# Side-chain choices in a minibinder against a group II intron maturase domain protein

A methionine on a target helix is the landmark of this site, its flexible, greasy side chain meeting both the first and third helices of a 92-residue minibinder. The target is a group II intron maturase-specific domain-containing protein from Bacillota.

Target sequence: MESETTTEKKKKLKQKLSEYLKRGKAIARPLAETIKRVNEIVRGWINYYIIGMMKQFMVEFGQWLRHKIRVIVMKQWKTPKTIYRNLSIMNRKYGCGFDQESIYKVANSRLGWYRQCGMNVVNYIISPMVLETKIEDGAGLLNPLNYYLR

Starting binder: LSDREIIEQKIVKVGKMIQSGKYDDKEVDDAFEEIYQLTKTKDIGDKGHFFKLAHERGIVYYKKTKSQDAKRKILKLLKKMEKDGGLPPFHP

This is the structural model for those sequences.
Amino acid sequence: MESETTTEKKKKLKQKLSEYLKRGKAIARPLAETIKRVNEIVRGWINYYIIGMMKQFMVEFGQWLRHKIRVIVMKQWKTPKTIYRNLSIMNRKYGCGFDQESIYKVANSRLGWYRQCGMNVVNYIISPMVLETKIEDGAGLLNPLNYYLR
Amino acid sequence: LSDREIIEQKIVKVGKMIQSGKYDDKEVDDAFEEIYQLTKTKDIGDKGHFFKLAHERGIVYYKKTKSQDAKRKILKLLKKMEKDGGLPPFHP
Repeated sequence: MESETTTEKKKKLKQKLSEYLKRGKAIARPLAETIKRVNEIVRGWINYYIIGMMKQFMVEFGQWLRHKIRVIVMKQWKTPKTIYRNLSIMNRKYGCGFDQESIYKVANSRLGWYRQCGMNVVNYIISPMVLETKIEDGAGLLNPLNYYLR
Repeated sequence: LSDREIIEQKIVKVGKMIQSGKYDDKEVDDAFEEIYQLTKTKDIGDKGHFFKLAHERGIVYYKKTKSQDAKRKILKLLKKMEKDGGLPPFHP
């Protein structure tokens, strides 16, 4: 039951979020405010378009959304020194097991924010479960697939 | 605690055990097996996410353990996680 209209609705969701998450505007806001608004948009979209053939889109959309949020987090950390420090703290806190050389290479990568946040070290340290933390009072990032399957 | 939260806590715990270097290989083997069975059998969403996180920690464990029996056991479990989670295979 995938139609051209359904494809356009998915595209409009991502366009709306991309506009809200424009890096210049997003890094100026507290991350908690950004997550709260993202959750409102995503929750509203899922509730309005709840159709049984959305599982694969929810998986892919969740990956896309988490990548966008990771970019904001890393840009708010700003410097390689701060990125290295925070990734190292999280690596230890969550038991990820990356060596310091791997974290150093990622933190000092000159590939640009989008590509830096696509690297495995970042994805495993700033994992979906880490981003979902602080769901108390709705502060954690909504997991689209889990919300859809509820 | 929800089933997702329980699995998350176990993944973090086994990762910390491995990081500490103060572990019995049997304890780690049992922890990974429990994580696998919970992820596979519980009615949770996004199972691939949990398999991916457990798989990454399993690779770290494979590289750190000195026990050939532990290496063999974790390799078998990594293959199961790859199949069930749709993950790229680990080549030791």

At the outset, binder helix 1 lay against that methionine, Met129, and the target's Lys93, Tyr94 and Glu132. Helix 3 covered target Tyr124, Pro128 and the Gly95 to Phe98 loop, while a binder loop approached target Leu145. All structures and binding effects here are computed, and only experiments could confirm them.

## 1. V12W

V12W ranked far lower than the starting design. Val12, in binder helix 1, had rested against the target's Tyr94 and Met129, and with tryptophan there the binder could not be placed reliably. The likely reason is size: an indole probably did not fit a space that suited valine.

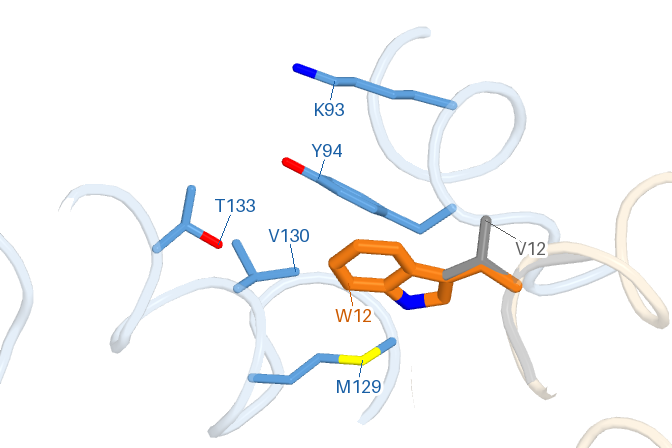
V12W laid onto the earlier pose near target Tyr94 and Met129, with the old side chain gray, the new one orange and target residues blue. Only one of the repeated predictions is pictured each time, with dashes for its possible hydrogen bonds; the text goes by what most predictions agree on, which may be fewer bonds.

## 2. E56H

With E56H, the binder was predicted to bind far more tightly. Glu56 in helix 3 had sat against target Phe98 and Tyr124. Histidine kept both contacts and added a hydrogen bond to the backbone of target Cys96. A largely neutral ring plausibly suits these aromatic neighbours better than a carboxylate, which is costly to strip of water. Binder Gln19 also left target Gly95 and moved its hydrogen bond from the backbone of Asn91 to that of Arg92. This became the best design so far.

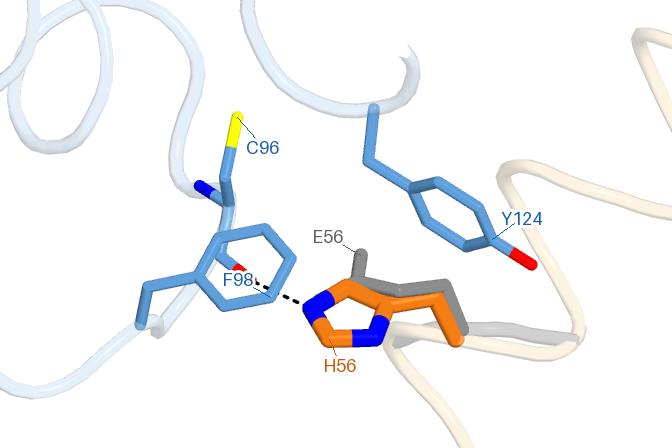
E56H beside target Cys96, Phe98 and Tyr124.

## 3. G45L+R57I

G45L+R57I was inferior by the score to the best design so far. In the binder loop, leucine reached target Lys55 and Leu145, where glycine had made little contact. In helix 3, isoleucine stayed against target Cys96 but lost arginine's hydrogen bond to the Tyr94 backbone. Binder Arg4 also came off target Asn146. The trial did not show which mutation carried the cost.

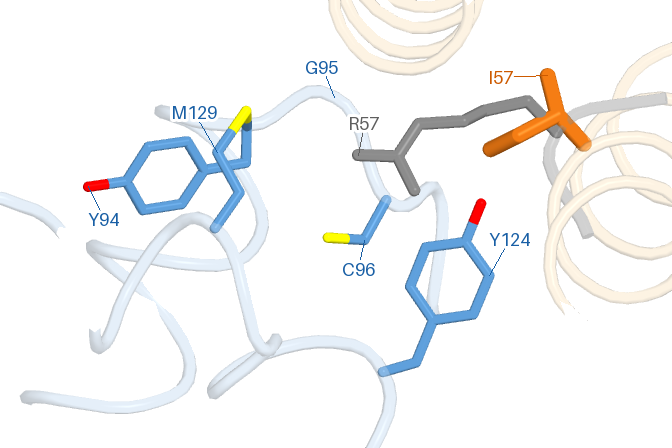
R57I with target Tyr94, Gly95 and Cys96.

## 4. Q19H+D46Y

The pair Q19H+D46Y ranked lower. Gln19 in helix 1 had leaned on target Arg92 and hydrogen-bonded to its backbone, whereas histidine found no lasting partner. In the binder loop, Tyr46 settled against target Leu145, which aspartate had only grazed in the best design so far. Either mutation could have been responsible.

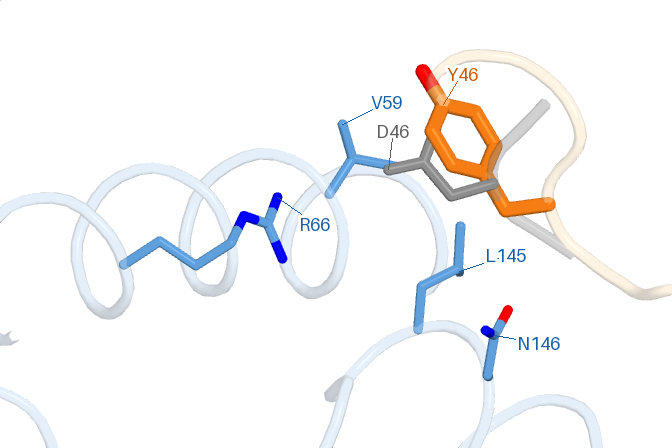
D46Y near target Arg66, Leu145 and Asn146.

## 5. H56V+R57L

Predicted binding was far weaker with H56V+R57L, and no dependable arrangement of the complex emerged. These helix 3 neighbours had hydrogen-bonded to the target backbone, His56 at Cys96 and Arg57 at Tyr94. Aliphatic side chains cannot make such bonds, and valine also offers no ring to target Phe98 and Tyr124. Those losses may explain the drop, though their shares were not separated.

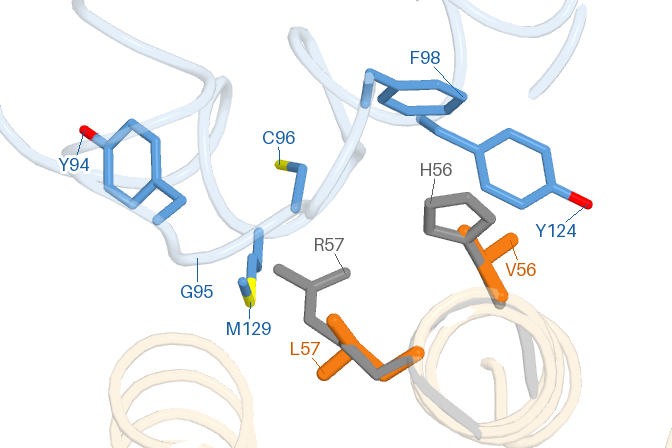
H56V+R57L laid onto the earlier pose beside target Tyr94, Cys96, Phe98 and Tyr124.

## 6. V60S

By the score, V60S was inferior. Val60 in helix 3 had covered target Gly97, and the smaller, polar serine hardly reached it. Glycine leaves its backbone open to close packing, so valine's methyl groups probably made a useful lid. A new contact between binder Gln19 and target Gly95 did not compensate.

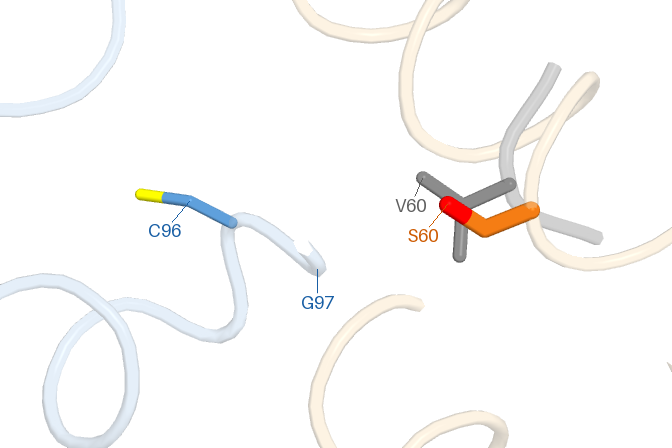
V60S next to target Cys96 and Gly97.

## 7. Q19N

Q19N left the ranking about where it was. Shorter by a methylene, this helix 1 amide lost its hold on target Arg92 and merely brushed Gly95, Cys96 and Gly97. Meanwhile, a backbone hydrogen bond appeared between binder Asp46 and target Asn146. Either the changes offset each other or the Arg92 contact was worth little. Glutamine stayed.

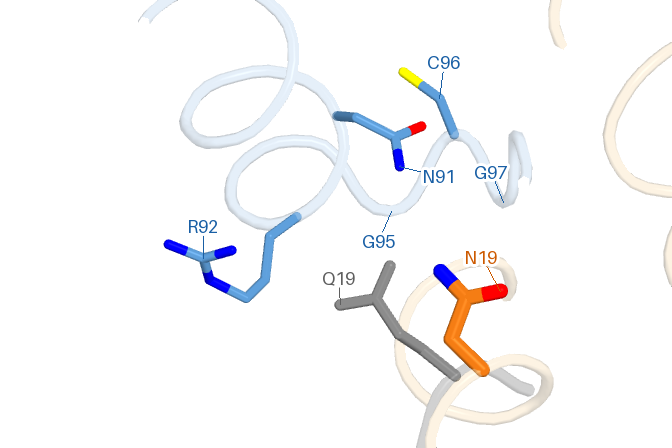
Q19N with target Arg92, Gly95, Cys96 and Gly97.

## 8. G15Q

The G15Q variant was predicted to bind far more weakly. Gly15 in helix 1 had made only glancing contact with target Gly95, and the variant had no trustworthy docking position. Glycine may be what lets the helix approach this target loop so closely, leaving no room for glutamine.

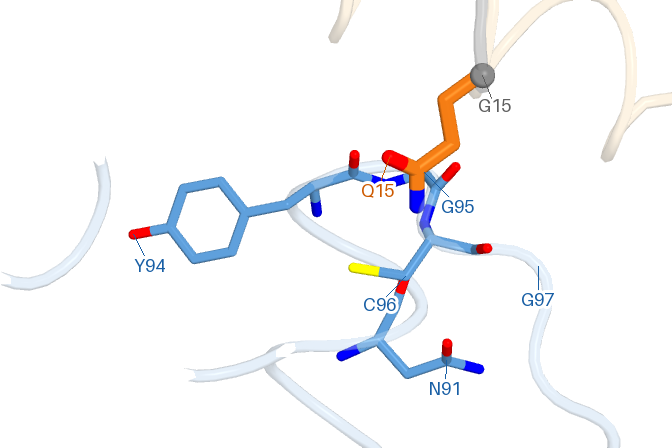
G15Q laid onto the earlier pose near target Tyr94, Gly95 and Cys96.

## 9. Q19Y+D46F

Q19Y+D46F ranked far lower. Tyr19 in helix 1 still touched target Arg92 but lacked the backbone hydrogen bond, while Phe46 in the binder loop lay against target Pro128 and Leu145. Elsewhere, the salt bridge from binder Arg4 to target Glu132 disappeared. The bulkier rings may have shifted the interface, but neither could be blamed individually.

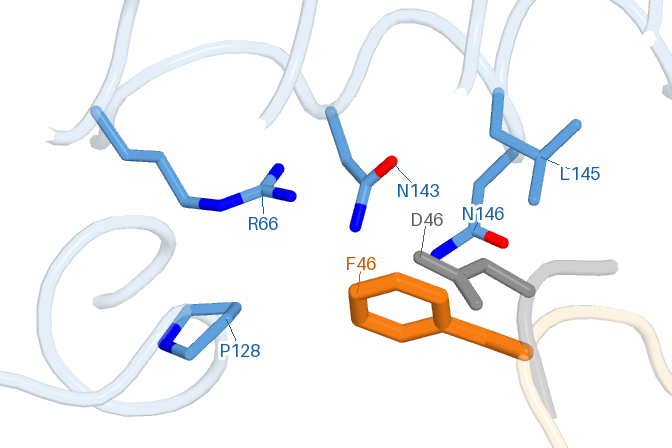
D46F among target Pro128, Asn143, Leu145 and Asn146.

## 10. K16R

K16R made no real difference to predicted binding. From helix 1, arginine preserved the hydrogen bond to the backbone of target Lys93, although it lost lysine's packing against that residue. Either long, positively charged donor seemed adequate, and lysine was retained.

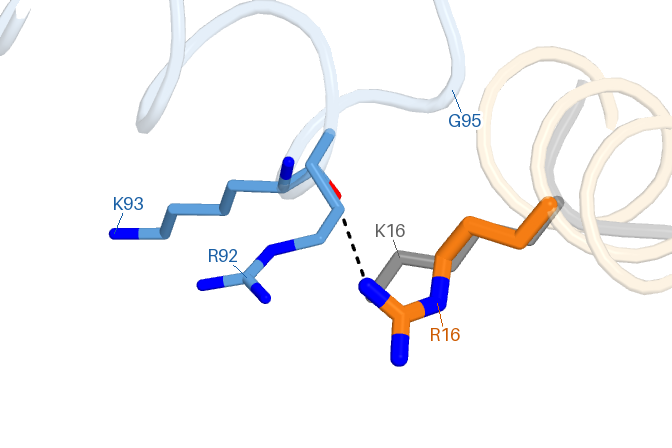
K16R beside target Arg92, Lys93 and Gly95.

## 11. H56D

H56D was far inferior by the score. Histidine had linked helix 3 to target Cys96, Phe98 and Tyr124, whereas aspartate gave no credible model of the complex. Both acids had now fared much worse than histidine here, suggesting that this aromatic patch disfavors negative charge, rewards a ring that can donate a hydrogen bond, or both.

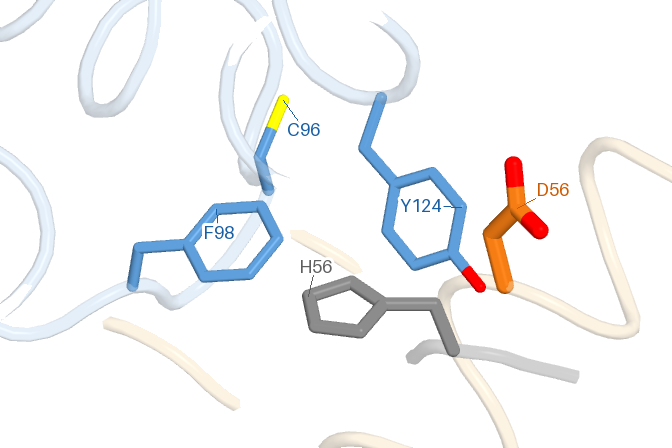
H56D laid onto the earlier pose with target Cys96, Phe98 and Tyr124.

## 12. R4M+Q19D

Weaker binding was predicted for R4M+Q19D, both in helix 1. Methionine kept the contact with target Asn146 but could not replace arginine's salt bridge to Glu132. Binder Asp19 lost the hydrogen bond to target Arg92 and only skimmed the nearby loop. Since Q19N had shed that bond without penalty, the missing salt bridge or the new negative charge seemed the likelier cause.

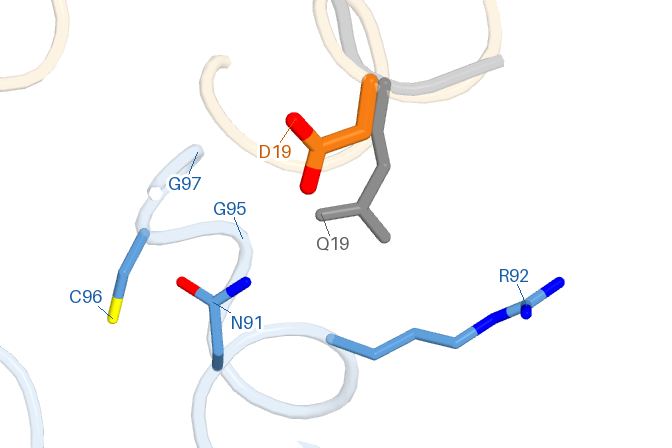
Q19D near target Asn91, Arg92 and Gly95 to Gly97.

## 13. H49F

H49F ranked about level with the best design so far and was not kept. His49 in helix 3 had rested on target Pro128, and phenylalanine did likewise while also reaching Ser127. A more hydrophobic ring apparently offered no net advantage here.

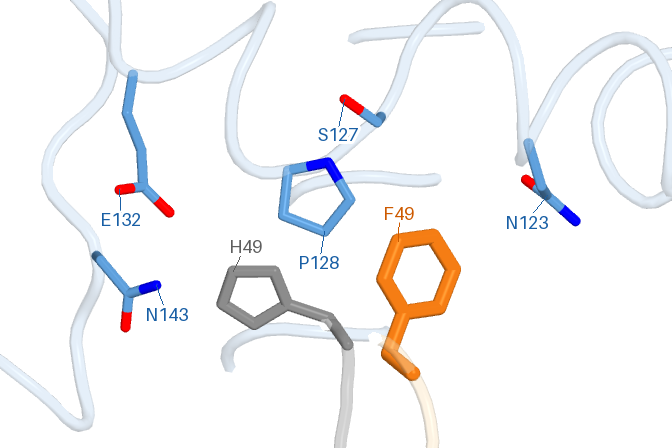
H49F with target Ser127, Pro128 and Glu132.

## 14. G45P

G45P was superior by the score. Glycine in the binder loop had scarcely met target Leu145 and Leu149, but proline nestled against both, and binder Phe50 gained a contact with target Met129. Proline supplies a compact nonpolar ring and restricts the backbone, so it may have both covered the leucines and steadied the loop. Leucine, tried here alongside R57I, would not impose the same restraint. G45P joined E56H in the best design so far.

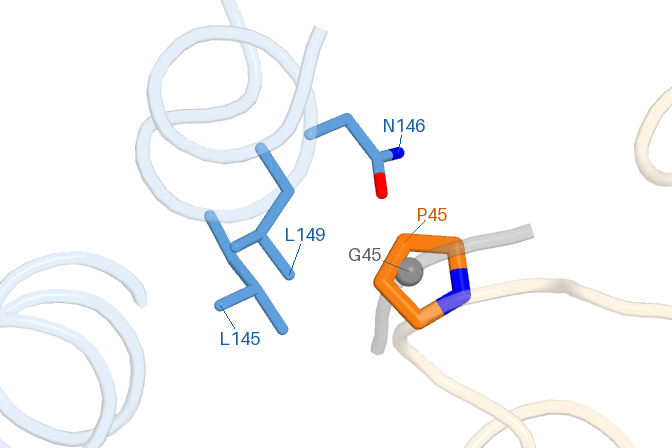
G45P beside target Leu145, Asn146 and Leu149.

## 15. E8W+H49E

E8W+H49E ranked higher. Glu8 in helix 1 had packed only against target Met129, while tryptophan spread across Tyr94, Met129 and Val130. In helix 3, Glu49 kept histidine's contact with target Pro128. Covering a hydrophobic patch with an indole is an appealing explanation, but neither mutation was tried alone, so the gain belongs to the pair. Both were carried forward.

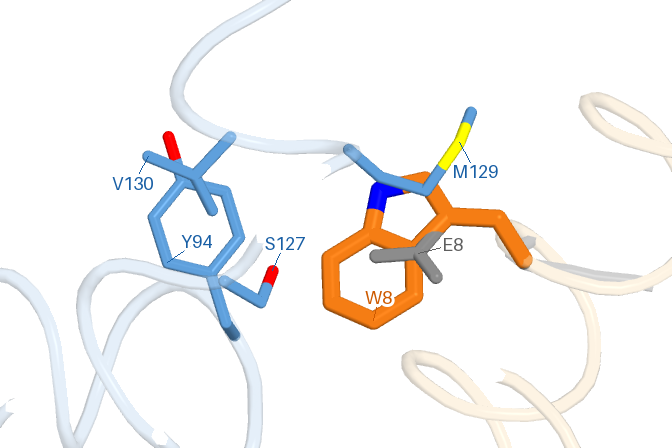
E8W with target Tyr94, Met129 and Val130.

## 16. K52E

Predicted binding was essentially unchanged by K52E. In helix 3, glutamate maintained lysine's packing against target Tyr124 and added a hydrogen bond to it. Binder Glu49 gained a salt bridge to target Arg66, while binder Asp46 lost its hydrogen bond to target Asn146. The new polar contacts may have done little more than repay that loss and the cost of displacing water. Lysine stayed.

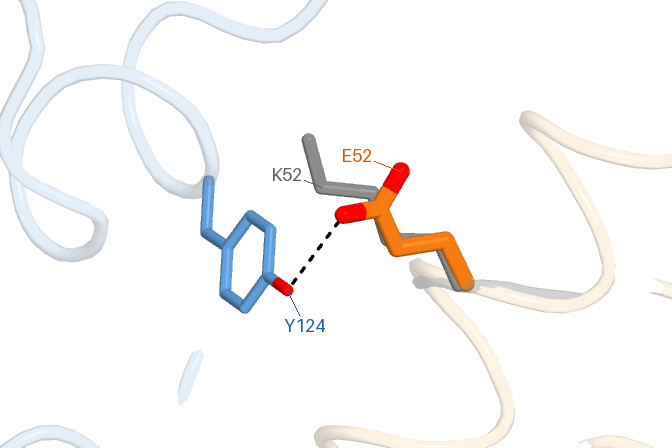
K52E next to target Tyr124.

## 17. R57V

R57V was roughly equal by the score and was not adopted. Valine in helix 3 gave up the hydrogen bond to the target's Tyr94 backbone and the packing against Cys96, barely reaching Gly95. Binder Arg4 picked up a contact with target Met129. Arg57 thus looked dispensable, at least in this background, which cautions against blaming its loss for trials 3 and 5.

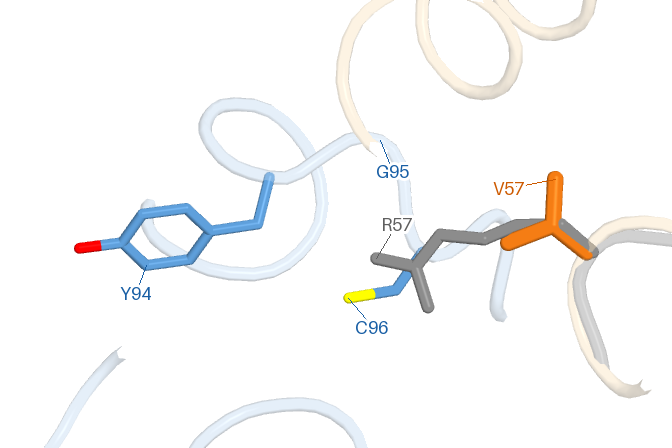
R57V near target Tyr94, Gly95 and Cys96.

## The final design and what the target wants

The best design overall came from trial 15. It carried E8W+G45P+H49E+E56H, had a confidently modelled interface and was predicted to bind far more tightly than the start.

Final binder: LSDREIIWQKIVKVGKMIQSGKYDDKEVDDAFEEIYQLTKTKDIPDKGEFFKLAHHRGIVYYKKTKSQDAKRKILKLLKKMEKDGGLPPFHP

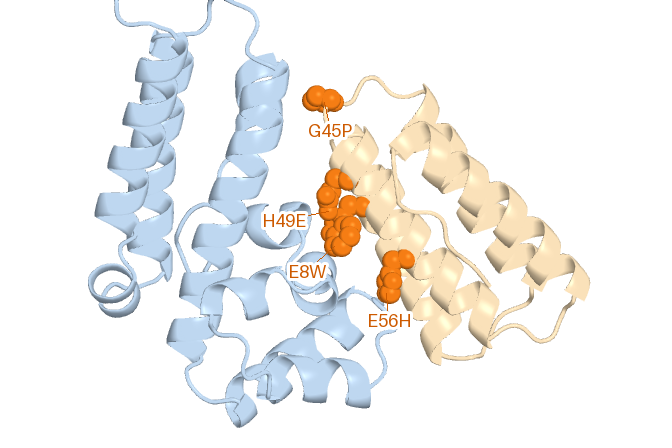
The final complex, with the target pale blue, the binder pale orange and side chains that differ from the start as orange spheres.

The predictions most clearly favor histidine at binder position 56, lying against target Phe98 and Tyr124 and hydrogen-bonding to the Cys96 backbone. They also favor compact nonpolar residues: proline at 45 against target Leu145 and Leu149, valine at 60 over target Gly97, and valine at 12 beside target Tyr94. Tryptophan at 8, spanning the target's Met129 patch, is favored together with glutamate at 49. Binder Arg4 seems worth keeping opposite target Glu132, although it was never changed alone.

Binder positions 16, 19, 49, 52 and 57 each tolerated a single substitution, so a visible contact need not be an essential one. The predictions argue against tryptophan at 12, a long side chain in place of Gly15, an acid at 56 and serine at 60. Aromatic residues placed at 19 and 46 together are also disfavored.